Student: The target is a KTSC domain-containing protein: MKMKTQVVKKDYIVGCLFFMKKMRGEMMERTEVSSSNIESIGYDESKKILEIEFKRGDVYQYKDVPDNIFQNLLRASSHGKYFNVHIKDKYPTIKIN

The starting binder is a nanobody: QVQLVEYGGGSVQAGGYLRLSCVASGSTDRLNIMGWYRQAPGKERELVASILGATSTKYADSVKGRFTISRDNAKNTVYLQMNSLKPEDTAVYYCAAREFYPSGETYWGQGTQVTVSS

Co-folded model of the target and the binder:
């Protein structure tokens, strides 16, 4: 697969690998989701770090988030409601922007 | 291992509708993303629609407003409702699935033929 542009692409399957600020290596890849409050979600399984970009533009990292919590966030019928109930104020949190 | 099987292909007149389904079996608990691609003879395989989780969707511009992807995670099944079909929708339609993580493997079904006659 050839290296693609840093622009978010419209395909979750094939294009999931090709965007964001990957040139620095320290930025987490995030994937757009359909939510009134959340723009995109990323997760580093090895470090247990969940990264959420909100529609307002803020980006937060949540530390020590287990994989099952992340999986349930993806499966939730409302990403925002799941976040508020199970993630917000439950994990060490930093704003990274 | 994951196996994907497509159902619902067939022939229909222009303006008609079809509903495709794709059933996933095997190690399916981390299949975060599922979708539909299509390939017409002599053309490259192209995205039709994809869905992350149960609600986050993306569509090719050529099908927006006509096609709807949906997913039943309890049944490990993804659907494609195809309305207002056109002859240019004629293709083999493939189900695809993968994990969220970049290292995840992408799985493909064998495909189902959709033929739309004028």
């Amino acid at each position: 697969m050839k290296m693609k542009t840093q622009v978010v692409k419209k395909d979750y399957i094939v294009g999931c690998l090709f965007f964001m600020k990957k040139m620095r290596g320290e930025m987490m890849e995030r994937t757009e989701v359909s939510s009134s409050n959340i723009e995109s979600i990323g997760y580093d399984e090895s470090k247990k770090i969940l990264e959420i970009e909100f529609k307002r533009g803020d980006v937060y990292q949540y530390k020590d988030v287990p994989d099952n919590i992340f999986q349930n966030l993806l499966r939730a019928s409302s990403h925002g409601k799941y976040f508020n109930v199970h993630i917000k104020d439950k994990y060490p949190t930093i704003k990274i922007n | 291992q994951v196996q994907l099987v497509e159902y619902g292909g067939g022939s229909v007149q222009a303006g008609g509708y079809l509903r495709l389904s794709c059933v996933a079996s095997g190690s399916t608990d981390r299949l975060n993303i599922m979708g539909w691609y299509r390939q017409a003879p002599g053309k490259e395989r192209e995205l039709v629609a994809s869905i992350l989780g149960a609600t986050s969707t993306k569509y090719a511009d050529s099908v927006k407003g006509r096609f709807t992807i949906s997913r039943d995670n309890a049944k490990n099944t993804v659907y494609l409702q195809m309305n207002s079909l056109k002859p240019e929708d004629t293709a083999v339609y493939y189900c695809a699935a993968r994990e969220f993580y970049p290292s995840g493997e992408t799985y493909w079904g064998q495909g189902t033929q959709v033929t739309v006659s004028s």

How does it sit?

Tutor: Structures and outcomes here are computed, not measured, so each verdict on binding is a prediction from a modelled interface. Numbering runs sequentially along each chain. The binder's I33, Y37, S50 and L52 gather around the target loop carrying Y12 and I13. CDR1 meets the helix bearing target Q71, L74 and R75, CDR2 reaches target S34 and H79, and F100 in CDR3 rests against target T31, G42, F70 and L74.

Student: What do T55->V and G104->A do together?

Tutor: In CDR2, T55 lies against target S77; G104 in CDR3 has no stable partner. The mutant ranks far better and becomes the parent. The pose shifts and V55 adds contact with target H79, though salt bridges to target E45 and E32 disappear. A104 stays unengaged. Valine's nonpolar packing may help, but neither mutation is tested alone.

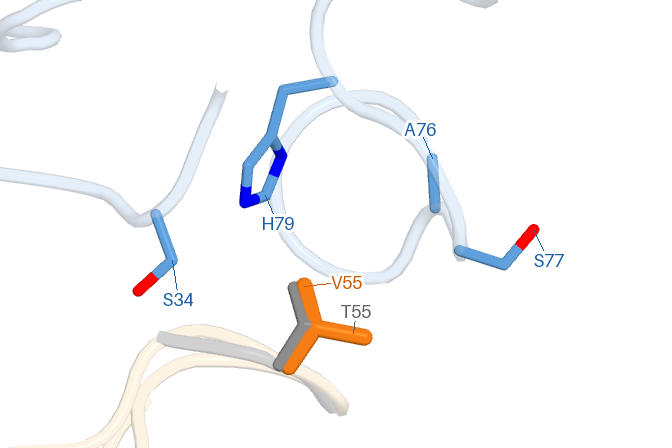
T55->V, with the old side chain gray, the new one orange, and target S34, A76, S77 and H79 blue. Here and below, any dashes link polar atoms that lie close in one sampled model; a bond that most other predictions lack is treated as absent in the text.

Student: What about N32->Q in CDR1?

Tutor: N32 hydrogen-bonds to target Q71 and touches target L74. Predicted binding is greatly reduced. Glutamine keeps both contacts, and binder R30 regains target E45, so the contacts don't explain the drop.

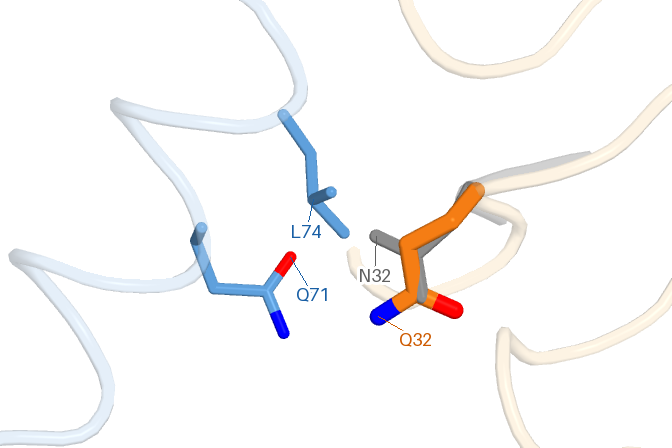
N32->Q beside target Q71 and L74.

Student: And G53->D with Y101->R?

Tutor: G53 in CDR2 grazes target L74 and R75, while Y101 in CDR3 leans on target Y43. The pair ranks far worse, with no reliable placement on the target. Aspartate may crowd a spot suited to glycine, but either mutation could be responsible.

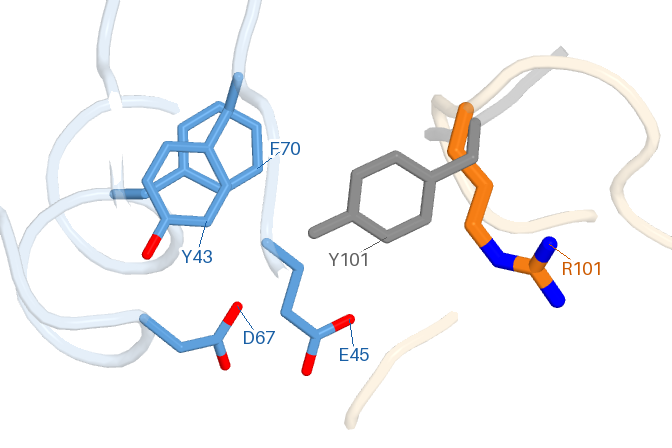
Y101->R laid onto the parent's pose, near target Y43, E45, D67 and F70.

Student: How about G53->L with S56->G?

Tutor: G53 skims that same helix. S56, also in CDR2, touches target V33 and hydrogen-bonds to target H79 and the S34 backbone. The predicted effect is strongly negative, and the pose is uncertain. Added bulk at 53 and loss of the serine hydroxyl are both plausible causes.

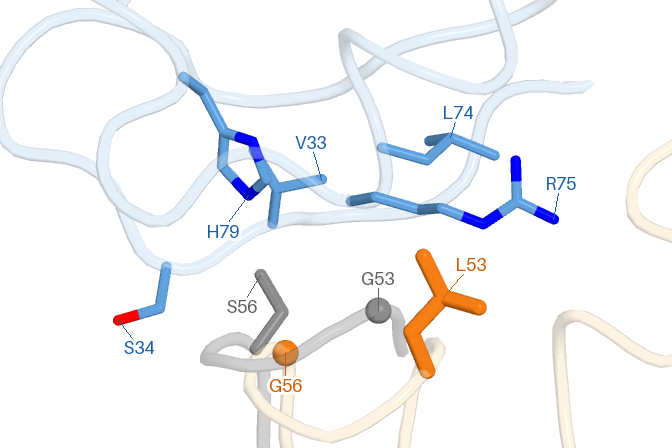
S56->G and G53->L with target V33, S34, L74, R75 and H79.

Student: What does P102->Q do?

Tutor: P102 in CDR3 sits against target E29. The mutation is predicted to boost binding and is carried forward. Glutamine only brushes E29, so the contacts offer no clear reason; freeing the loop from proline's constraint is one possibility.

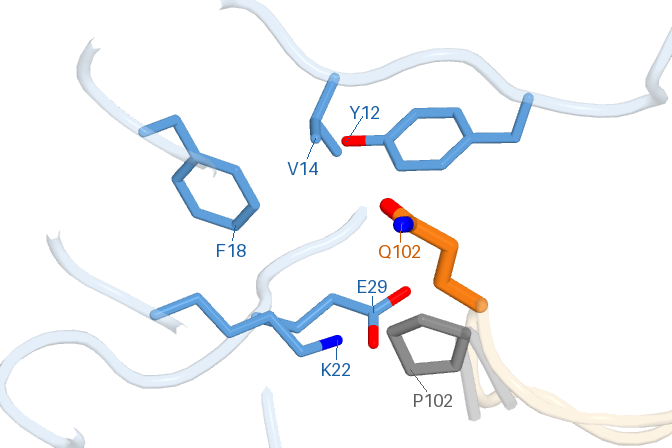
P102->Q, with the old binder laid onto the new pose, amid target Y12, V14, F18, K22 and E29.

Student: And S56->E?

Tutor: The parent's serine still contacts target V33, S34 and H79. This mutant ranks far worse. Glutamate preserves the hydrogen bonds, but the pose moves: binder L52 loses target L74, binder V55 loses target H79, and binder F100 changes some partners. A longer, charged side chain may fit only at its neighbours' expense.

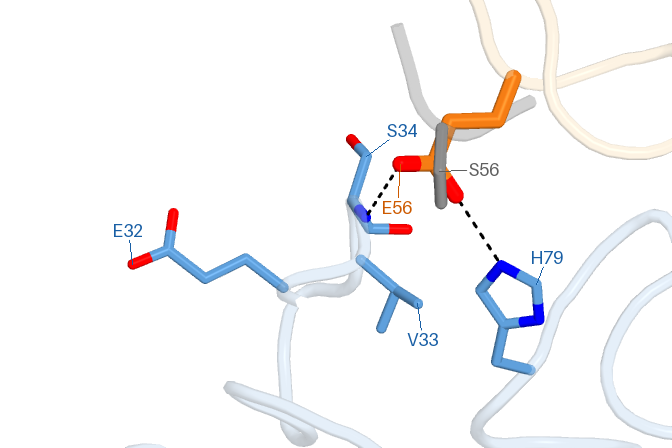
S56->E near target E32, V33, S34 and H79.

Student: What happens with R30->S?

Tutor: The binder's R30, in CDR1, forms salt bridges with target E45 and D67. Predicted binding falls sharply. Serine finds no lasting contact, presumably because it lacks both the reach and the positive charge to engage this acidic pair.

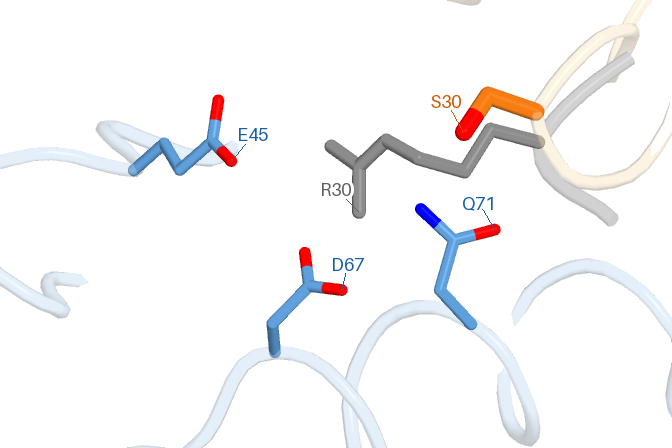
R30->S with target E45, D67 and Q71.

Student: How does F100->Y fare?

Tutor: The binder's F100 nestles among target T31, G42, F70 and L74. Tyrosine ranks far worse. It gains hydrogen bonds to the backbone of target E29 and I41 but loses the G42 contact. Burying a hydroxyl means stripping away its water, a cost the new bonds may not repay.

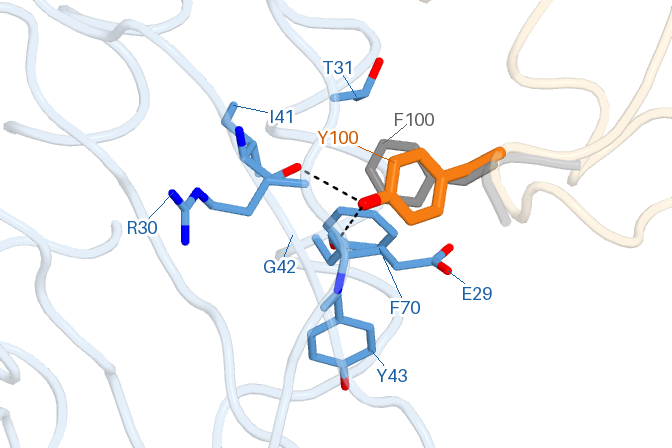
F100->Y among target E29, T31, I41, G42 and F70.

Student: What about A54->W together with R98->K?

Tutor: A54 in CDR2 lightly touches target L74 and R75; R98 in CDR3 has no persistent contact in this parent. Together the mutations are predicted to diminish binding greatly. The pose shifts, yet tryptophan still only grazes the helix and lysine gains nothing. The contacts don't reveal which is at fault.

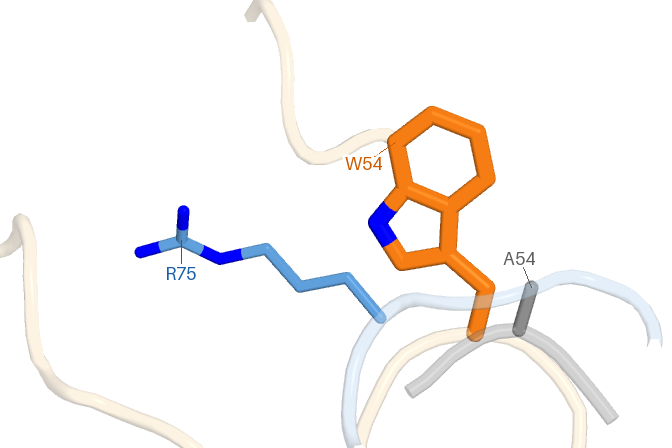
A54->W beside target R75.

Student: And N32->V?

Tutor: The binder's N32 has its hydrogen bond to target Q71 and its contact with L74. The mutant ranks worse. Valine lies against target L74 and R75, but its side chain cannot hydrogen-bond, and the added packing probably fails to make up for that.

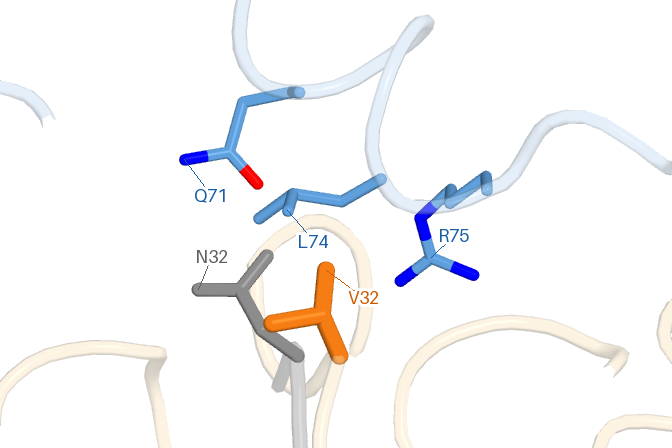
N32->V with target Q71, L74 and R75.

Student: What does D29->Y change?

Tutor: D29 in CDR1 uses its backbone to hydrogen-bond to target R75. Predicted binding is improved, and this mutant becomes the parent. Tyrosine retains the bond and also packs against target Q71 and R75. Its ring likely covers helix surface that the short aspartate leaves exposed.

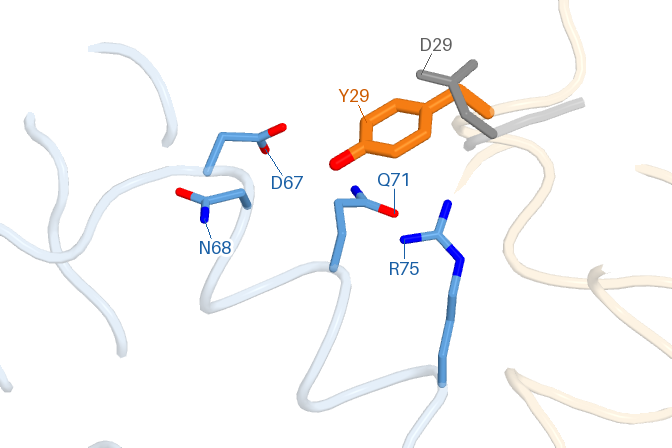
D29->Y near target D67, N68, Q71 and R75.

Student: What about Y101->R by itself?

Tutor: In this parent, Y101 makes only glancing contact with target Y43, E45 and F70. The predicted effect is negative. Arginine settles on no partner, despite the acidic E45 nearby, which suggests that even light aromatic contact is worth more here than a charge.

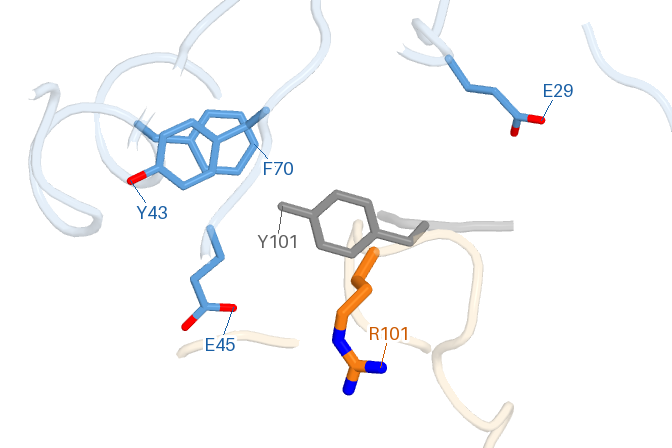
Y101->R with target E29, Y43, E45 and F70.

Student: How does N32->Q behave with Y29 in the binder?

Tutor: N32 still bonds to target Q71 and touches target L74. The mutant ranks worse than the parent. Glutamine keeps these contacts and adds a hydrogen bond to the Q71 backbone, while the pose shifts. Its extra length may nudge CDR1 out of a better fit.

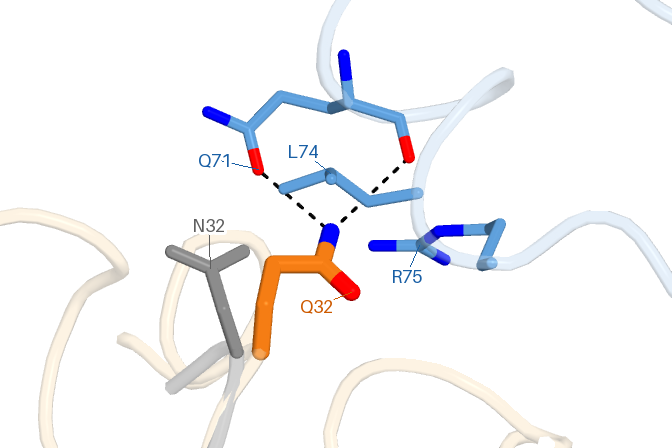
N32->Q near target Q71, L74 and R75.

Student: And S50->Y?

Tutor: S50 in CDR2 is tucked against target Y12 and I13. Predicted binding is much reduced. The binder moves, and tyrosine holds no stable contact. The ring is probably too large for the space beside this loop.

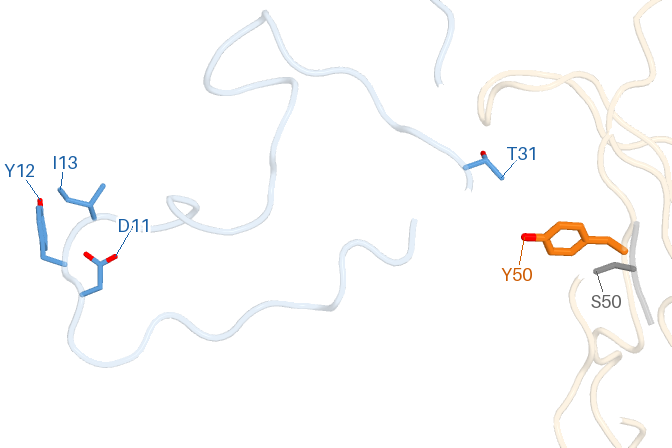
S50->Y with target D11, Y12, I13 and T31.

Student: What if S50->Y comes with A54->L?

Tutor: The parent's S50 meets target Y12 and I13, and its A54 skims target L74, R75 and A76. The combination ranks far worse. In a shifted pose, Y50 just reaches target C16 and L17, L54 rests on target R75, and binder Y101 picks up target E45 and D67. These gains apparently cannot offset the lost fit at position 50.

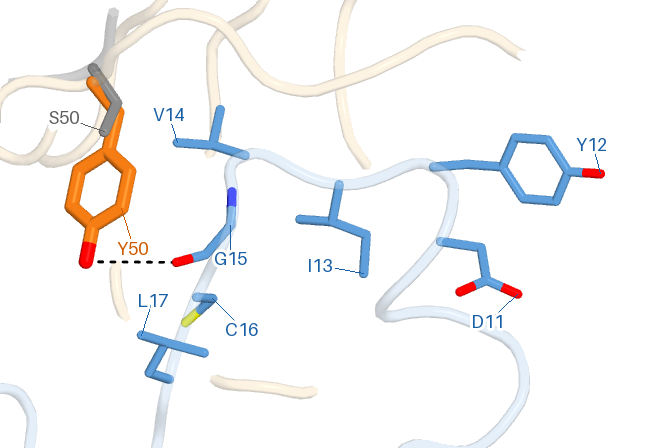
S50->Y along the target stretch from D11 to L17.

Student: What does G53->F do alone?

Tutor: The binder's G53 lies at the edge of contact with target L74 and R75. The predicted effect is strongly negative, and no dependable pose emerges. Aspartate, leucine and phenylalanine here all accompany that result, though only phenylalanine is isolated. The position may need glycine's small size or its backbone freedom.

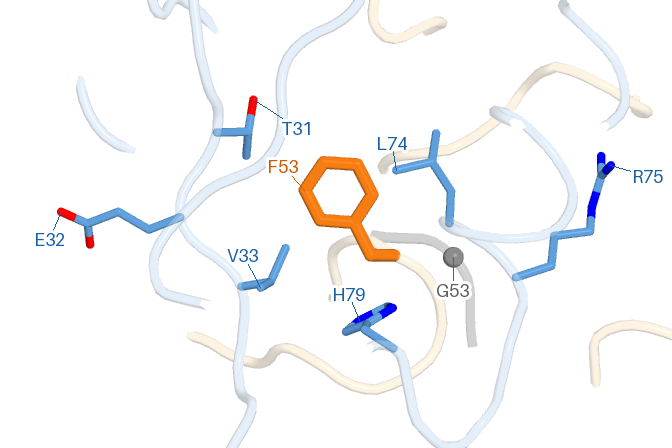
G53->F among target T31, E32, V33, L74, R75 and H79.

Student: And Y29->N?

Tutor: The binder's Y29 covers target Q71 and R75, with a backbone hydrogen bond to the latter. Asparagine is predicted to diminish binding. The bond survives, but the packing goes and the pose shifts. This supports the idea that the ring supplies something both short polar residues lack.

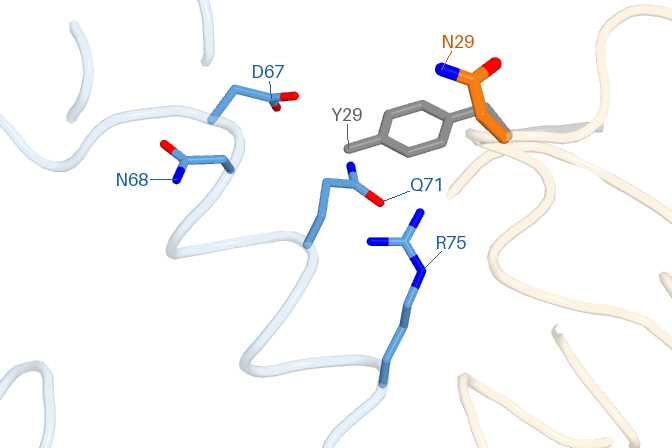
Y29->N near target D67, N68, Q71 and R75.

Student: What about N32->Q paired with S103->G?

Tutor: N32 engages target Q71 and L74, while S103 in CDR3 has no regular partner. This mutant ranks far worse. Q32 keeps the hydrogen bond and touches both target residues, and G103 stays free, but the pose changes and binder Q102 loses target E29. Glutamine probably contributes, given its showing alone; glycine's share is unknown.

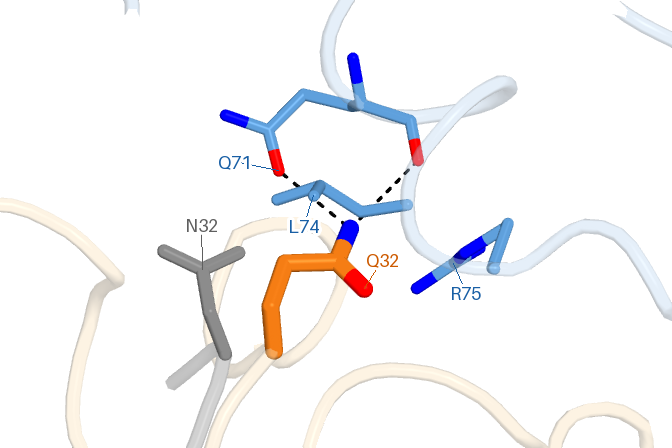
N32->Q beside target Q71, L74 and R75.

Student: Which design is best overall?

Tutor: The one carrying D29->Y, T55->V, P102->Q and G104->A. It ranks far better than the start, and its interface is predicted with confidence. Its sequence is: QVQLVEYGGGSVQAGGYLRLSCVASGSTYRLNIMGWYRQAPGKERELVASILGAVSTKYADSVKGRFTISRDNAKNTVYLQMNSLKPEDTAVYYCAAREFYQSAETYWGQGTQVTVSS

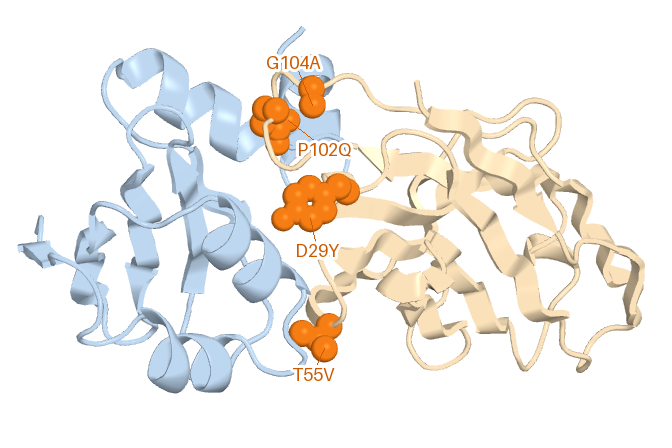
The final complex, with the target pale blue, the binder pale orange, and side chains that differ from the start as orange spheres.

Student: So what does this target want from a binder?

Tutor: In CDR1, the predictions favor an aromatic ring at 29 against target Q71 and R75, arginine at 30 for target E45 and D67, and asparagine at 32 to bond with Q71. In CDR2 they favor compact residues: serine at 50 beside target Y12 and I13, glycine at 53, and serine at 56 for target S34 and H79. In CDR3 they prefer phenylalanine at 100 against target F70 and L74, tyrosine over arginine at 101, and glutamine over proline at 102. Valine at 55 and alanine at 104 are supported only as a pair.

They argue against bulk at binder positions 50 and 53, glutamate at 56, glutamine or valine at 32, a hydroxyl on the ring at 100, and giving up the arginine at 30. Extra hydrogen bonds alone do not ensure better predicted binding; the side chain also has to suit the size and polarity of its site.